# Editing a minibinder against a META domain protein

The target is a META domain-containing protein from Paracoccaceae: MTRYTLALVASLGLAACQPAGADAVPSEYLAIEWKLVSIDGQPFTANGKIDLSAPGRVAGQGPCNRFSGSYDGTLPDFRPGALAATRMACPDLSAESAMLTALGQMTRAEVTGPVTLLLTGPKGGSMEFVRPMN

The starting design is a 90-residue minibinder: GLYITAEGEYDEKTDAFYPDSMSAYDDDYDYDYDYDDLVLLNNNNPDKPVPVKDIRQMLKDLFGKELVPTKQTEKEENGKKVTVQDFRPV

Here is the predicted structure of the unmutated complex.
């Protein structure tokens, strides 16, 4: 009577097919949009959002302009570097300047709840973002 | 077409800039302005150079198209040498 050993083939297939996922952003940071709702505890009523889905990169939409840049660190360690933005004028440009200035001063980006992202800096500044519930 | 220029000190070994400015112009758009700088650079860490590959990704994010480095030249500005890197759509 012959015994069959099929477990080896199944185990090898699972282990051999897992490529290293270099630089993946933790899943809690993935969202269609993170909408800015406050800076330093003060409501932000213009339209602003960021995207952290690409490792080492921060992109988004201010009230007037798109922006993109890089950051150092591995989330939640978040030290933005150079940011490039388009230069369209619109009524909320001063709110956009406040958003981009605050963003450049942050050093930490932490998902603090199911729909909440909190950015903080060493000087006590903060930015709160929310994502939509579907 | 879209015309993009980055200016600053260039490090050949890392293919990276300490950027002084970046500008963009699109001659296909139906705007008639003399101030066609479509890009503002905010450099929160001026001691770290910005690799050309990161500049390319910023431009792709802003304008939705792949841009490649093309002509690189040098100019003198206020007695110091500045490298000028052009970028153009693929």
């Amino acid at each position: 009577m012959t015994r069959y050993t099929l477990a080896l083939v199944a185990s090898l297939g699972l282990a051999a097919c897992q490529p290293a996922g270099a630089d993946a952003v933790p899943s809690e940071y993935l969202a269609i949009e993170w909408k800015l709702v406050s800076i330093d505890g003060q409501p932000f009523t213009a339209n602003g959002k960021i995207d952290l889905s690409a490792p080492g990169r921060v992109a988004g939409q201010g009230p007037c302009n798109r922006f993109s840049g890089s950051y150092d660190g591995t989330l939640p360690d978040f030290r933005p570097g150079a940011l490039a933005a388009t230069r369209m004028a619109c009524p909320d440009l001063s709110a956009e300047s406040a958003m981009l200035t605050a963003l450049g001063q942050m050093t930490r980006a932490e998902v603090t709840g199911p729909v909440t992202l909190l950015l903080t800096g060493p000087k006590g500044g903060s930015m709160e973002f929310v994502r939509p519930m579907n | 077409g879209l015309y993009i220029t980055a200016e600053g000190e260039y490090d050949e070994k890392t293919d990276a800039f300490y950027p002084d400015s970046m500008s963009a112009y699109d001659d296909d758009y139906d705007y008639d302005y003399d101030y066609d700088d479509l890009v503002l650079l905010n450099n929160n860490n001026p001691d770290k150079p910005v690799p050309v590959k990161d500049i390319r990704q910023m431009l792709k994010d802003l304008f939705g198209k792949e841009l490649v480095p093309t002509k690189q030249t040098e100019k003198e500005e206020n007695g110091k040498k500045v490298t000028v890197q052009d970028f153009r759509p693929v």

The site lies mostly on the target's strands. One stretch, from P80 to T86 and on into a loop at R87, meets the binder's third strand and its flanking loops. Beside it, target R57 and R66 through G69 face the binder's first helix, where M58 and L62 also reach across to target A84. Salt bridges join binder D37 to target R87, binder K48 to target D72, and binder D61 to target R57.

Every structure and every binding outcome described here is computed, not measured. Each mutant is made from the best design so far, called the template, and compared with it. All edits are to the binder.

## 1. D37W

D37W leaves predicted binding about the same. In this binder loop, aspartate forms a salt bridge with target R87, whereas tryptophan gives up the charge pair and makes a backbone hydrogen bond to the same residue. The salt bridge therefore seems dispensable. The starting design remains the template.

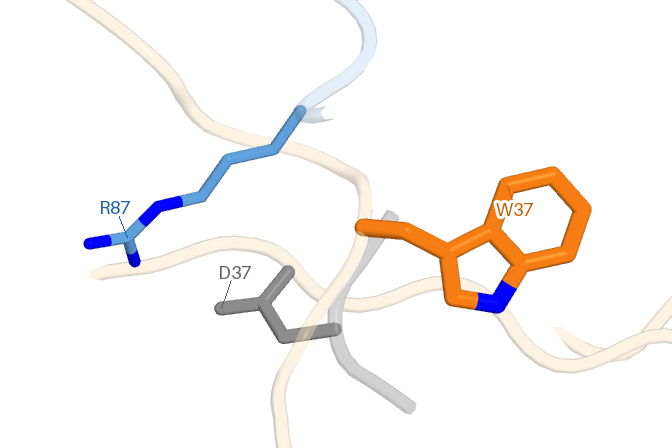
D37W beside target R87, with the old side chain in gray, the new one in orange and the target in blue. Only one of the repeated predictions is pictured each time, with dashes for its possible hydrogen bonds; some don't hold up in repeat predictions, and the text doesn't count them.

## 2. L41E

L41E is expected to enhance affinity. Leucine, in the binder's third strand, only grazes target A82 and L83, while glutamate forms a backbone hydrogen bond with L83. Binder N42 and V50 also gain contact with target A82. Since the new bond uses the main chain, the benefit may come from a better-seated strand more than from the charge. This mutant becomes the template.

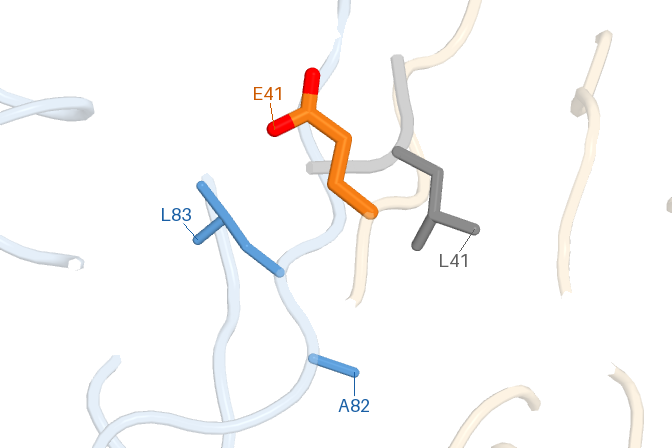
L41E with target A82 and L83.

## 3. E41V + N42V

Predicted binding is weaker with E41V + N42V. The backbone bond to target L83 passes from binder position 41 to 42, and the bond to target A85 passes from V39 to L40. The strand appears to have slipped by one residue. Binder V42 reaches target L100, but contacts with target T86 and R87 are lost. Neither edit is kept.

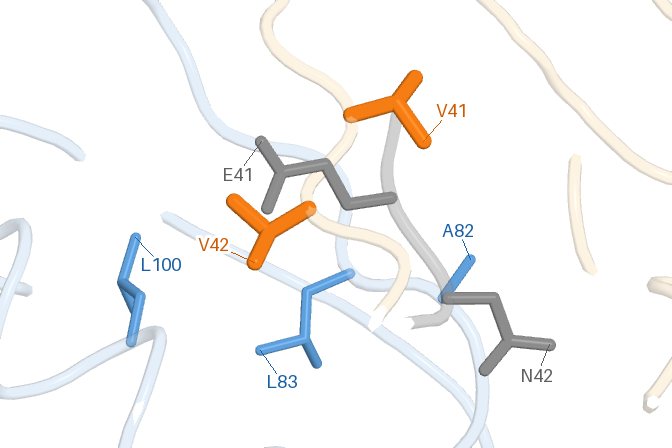
E41V + N42V with target A82, L83 and L100, the old binder overlaid on the new pose.

## 4. E41P

E41P is disfavored by the calculation. Proline has no amide hydrogen to donate and restricts the backbone, so it is a poor fit for strand pairing. The bond to target L83 disappears, and farther along the strand binder L38 and V39 lose their hold on target A85, T86 and R87. The template keeps glutamate.

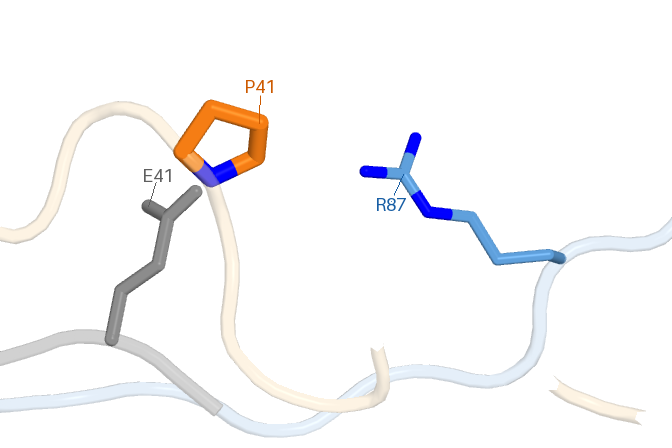
E41P and target R87, with the old binder superimposed on the new pose.

## 5. E41F + Q57L

E41F + Q57L is predicted to bind more weakly. Phenylalanine preserves the backbone bond to target L83 and adds contact with target L100. In the binder's helix, leucine rests against target R57 as glutamine did, but cannot hydrogen-bond through its side chain. Binder N44 also loses a bond to target P80, and binder V50 leaves target A82. The cost cannot be assigned to either edit, and both are dropped.

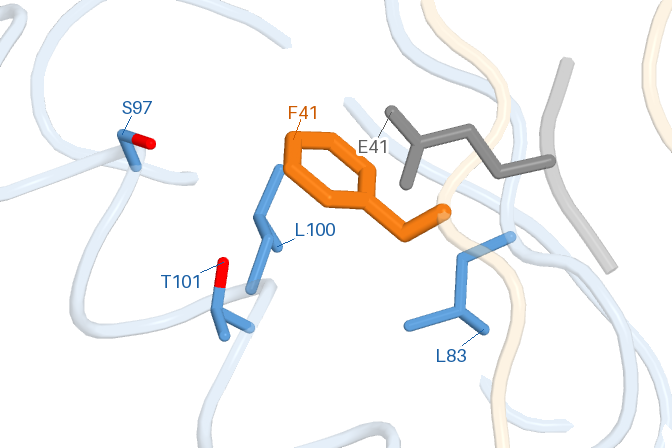
E41F among target L83, S97, L100 and T101, with the old binder overlaid on the new pose.

## 6. L38I + Q57D

The calculation favors L38I + Q57D. Aspartate adds a salt bridge to target R57, which already pairs with binder D61, and D61 gains contact with target A59. In the strand, isoleucine loses leucine's contact with target T86 and only brushes A85. A second acid beside the arginine is the more plausible source of the gain, though the edits are not tested separately. Both enter the template.

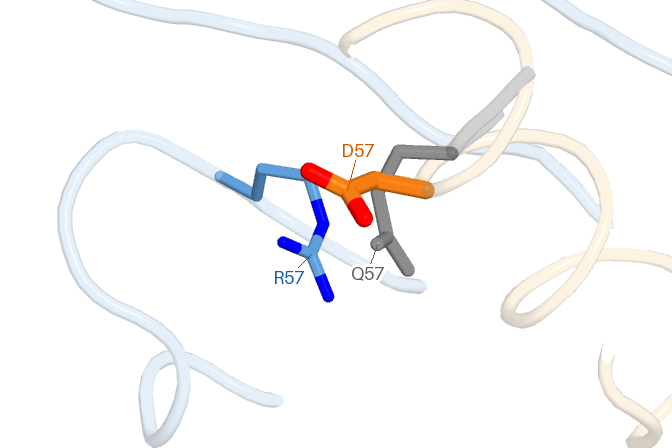
Binder edit Q57D next to target R57.

## 7. L2F + E41F + N44E

With L2F + E41F + N44E, predicted affinity hardly moves. Binder position 2 has no lasting target contact before or after. F41 keeps the bond to target L83 and lies against target S97 and L100. E44 gives up asparagine's bonds to the backbone of target P80 and G104, while binder N42 moves from target A82 to P80 and G81. Gains and losses may cancel, and the template is unchanged.

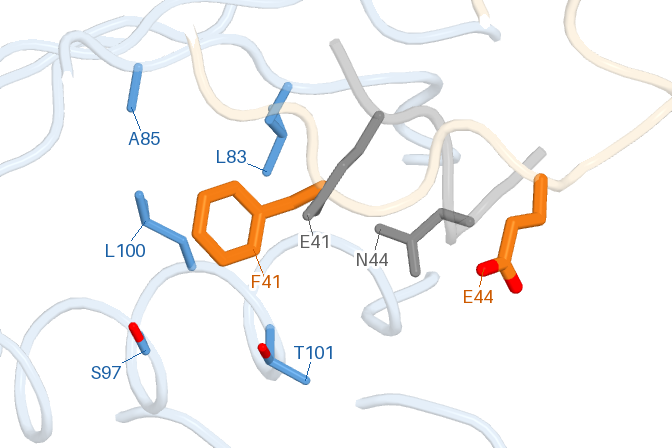
E41F and N44E with target L83, A85, S97, L100 and T101, the old binder superimposed on the new pose.

## 8. D37E + L40D

D37E + L40D is strongly disfavored by the calculation, which cannot place this binder reliably, so its new contacts are unknown. In the template, binder D37 touches target R87 and binder L40 lies loosely by target L83 and A84. Lengthening an acid is a mild change, so a charge in that nonpolar strand position is the likelier problem. Both edits are discarded.

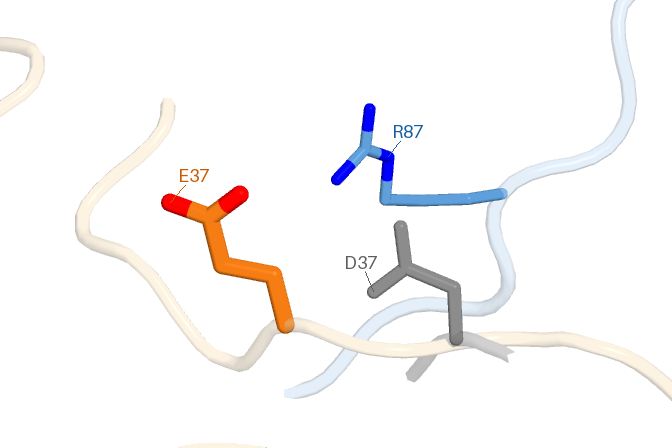
D37E near target R87, with the mutant placed on the template's pose.

## 9. N45T + V52T

N45T + V52T is expected to hurt. Loop position 45 skims target P80 and G81 with either side chain, and threonine also skims A82. Helix position 52 makes no consistent target contact. The losses are indirect: binder N42 and N44 give up hydrogen bonds to the target backbone, and binder V50 leaves target A82. It is unclear which edit causes this, and the template stays.

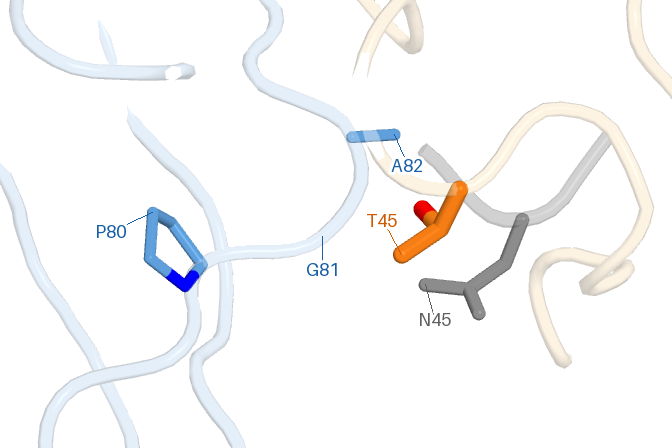
N45T beside target P80, G81 and A82.

## 10. V50A + D57Q

Predicted binding is much weaker for V50A + D57Q. Alanine scarcely reaches target A82, which valine covered, and neutral glutamine loses the salt bridge to target R57. The binder shifts, and its M58 also leaves target A82. Removing both a nonpolar contact and a charge pair probably loosens the fit at separate points. Neither edit carries forward.

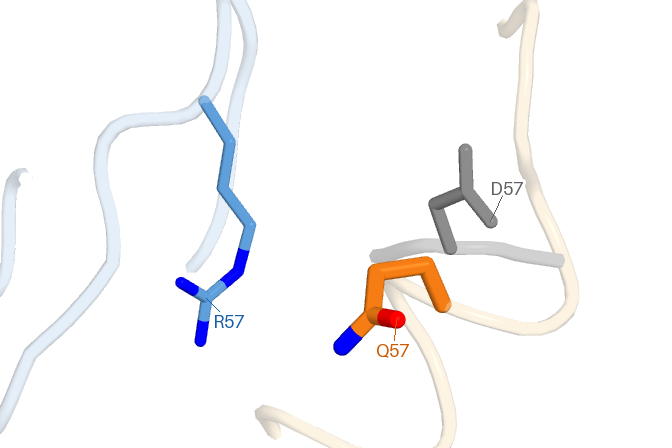
Binder edit D57Q beside target R57.

## 11. A6L + D36P + N45T

A6L + D36P + N45T is predicted to bind more tightly. Loop residue D36 had no stable target contact, but proline settles against target T86 and M88, which suit its nonpolar ring. Binder I38, V39 and N44 gain contacts with target T86, A85 and G81, respectively. Position 6 stays out of the interface, and T45 touches it only lightly. Proline is the most visible explanation, though it is not tested alone. All three edits join the template.

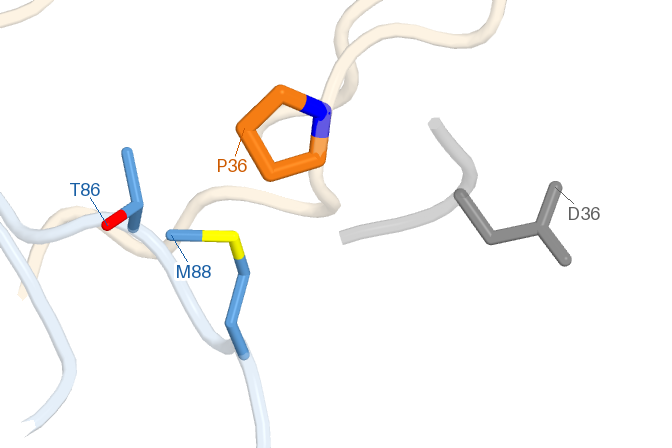
D36P with target T86 and M88, the old binder overlaid on the new pose.

## 12. L40P

L40P is expected to reduce affinity sharply. Leucine now sits against target A84, and proline loses that contact. The damage spreads to the preceding loop, where binder P36 leaves target T86 and M88 and binder D37 loses its backbone bond to target R87. As at position 41, proline probably distorts the pairing strand. Leucine stays.

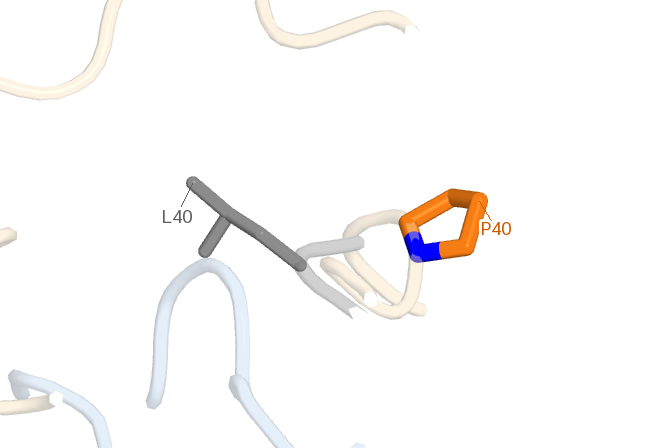
L40P, with the old binder superimposed on the new pose and no target residue near enough to show.

## 13. L40F + D57E + M58Q

The calculation heavily disfavors L40F + D57E + M58Q. F40 keeps leucine's contact with target A84 and adds A82, and E57 retains the salt bridge to target R57. Methionine spreads across target S68, G69, S70, A82 and A84, whereas polar glutamine holds only S68 and A84. The binder shifts as well. Poorer coverage of these small residues may contribute, but no single edit can be blamed. None is kept.

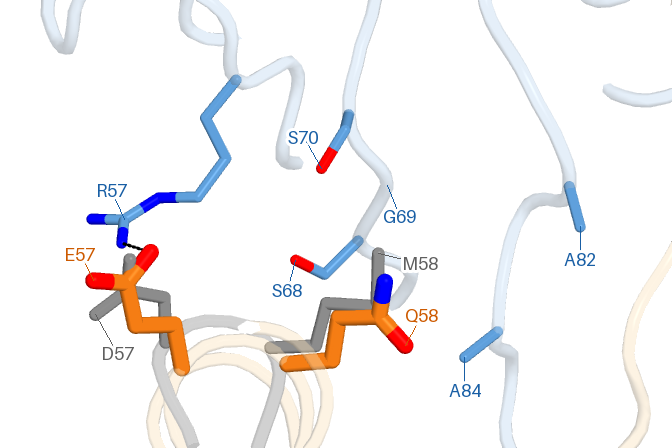
D57E and M58Q with target R57, S68, G69, S70, A82 and A84.

## 14. L40I + E41D + L62F

L40I + E41D + L62F is predicted to bind far more weakly. I40 still meets target A84, and D41 still bonds to target L83. In the helix, F62 adds target S68 and T86 to leucine's contacts with R66, F67, A84 and A85. Yet binder I38, V39 and N44 lose the contacts gained in mutant 11. The larger ring or the reshaped strand residues may unsettle the strand. The template stands.

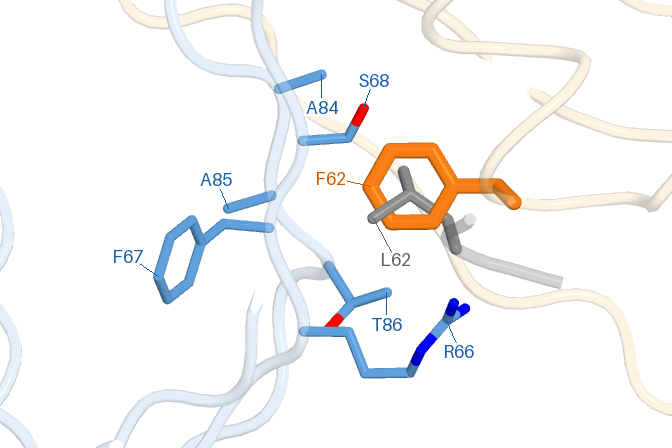
L62F against target R66, F67, S68, A84, A85 and T86.

## 15. L40V + K48W + D57T

L40V + K48W + D57T is expected to hurt considerably. Shorter valine makes only glancing contact with target A84. Tryptophan trades lysine's salt bridge to target D72 for contact with target A82, and threonine touches target R57 without pairing its charge. The binder moves, and its M58 slips off target G69 and S70. Lost charge pairs and looser packing could both matter. These edits are dropped.

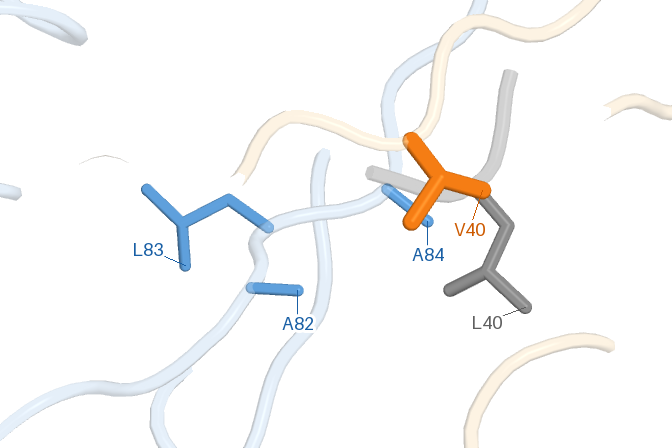
L40V near target A82, L83 and A84.

## 16. L40F

L40F alone makes predicted binding much weaker. Phenylalanine contacts target A84 just as leucine does, but binder I38, V39 and N44 lose their contacts with target T86, A85 and G81. The position appears to need a particular shape, beyond simply being nonpolar. This edit could also account for much of the decline in mutant 13. The template retains leucine.

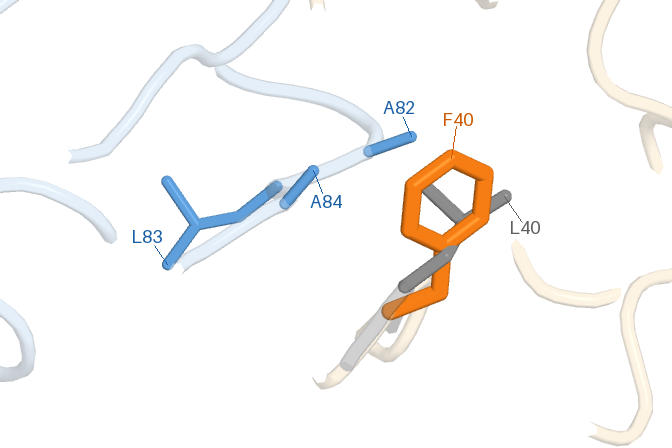
L40F beside target A82, L83 and A84.

## 17. P36M + N42T + D61E

A large drop in affinity is predicted for P36M + N42T + D61E. M36 keeps target T86 but loses M88, and position 42 remains marginal near target A82. The longer E61 preserves the salt bridge to target R57 and the hydrogen bonds to R66 and S68, but loses A59. Binder I38, V39 and N44 again shed their contacts from mutant 11. Losing proline's rigidity may contribute, though the edits cannot be separated. The template is unchanged.

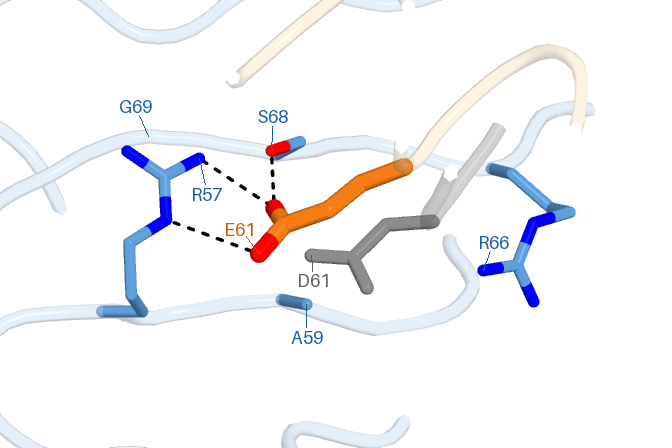
D61E with target R57, A59, R66, S68 and G69.

## The final design

The best design is mutant 11, which carries A6L + D36P + L38I + L41E + N45T + Q57D. It is strongly favored over the start by the calculation, and its interface is predicted with confidence.

Final sequence: GLYITLEGEYDEKTDAFYPDSMSAYDDDYDYDYDYPDIVLENNNTPDKPVPVKDIRDMLKDLFGKELVPTKQTEKEENGKKVTVQDFRPV

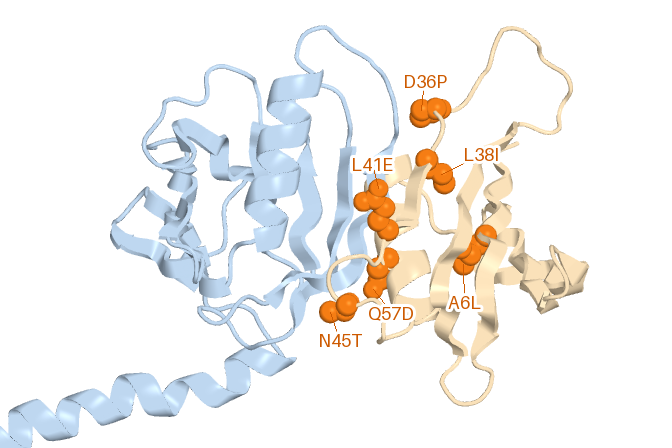
The final complex, with the target in pale blue, the binder in pale orange and side chains changed from the start as orange spheres.

## What this target wants

The predictions favor a binder that pairs with the target's strand, through backbone hydrogen bonds from binder positions 37, 39 and 41 to target R87, A85 and L83. Leucine is preferred at binder position 40, over target A84: every mutant that replaces it fares much worse, although only proline and phenylalanine are tested alone. Glutamate is favored over leucine at position 41. Proline is disfavored at both positions, but fits at loop position 36, against target T86 and M88.

Beside the strand, the favored design covers small target residues with nonpolar side chains: binder V50 on A82, binder M58 across S68 to S70, A82 and A84, and binder L62 from R66 to A85. Its charges complement the target's, with binder D57 and D61 at target R57 and binder K48 at target D72. These preferences rest on combined edits, so they are less certain.

Above all, the calculations argue against edits that shift or loosen the paired strand. A larger side chain can keep or extend its own contacts and still weaken predicted binding when its neighbors lose theirs.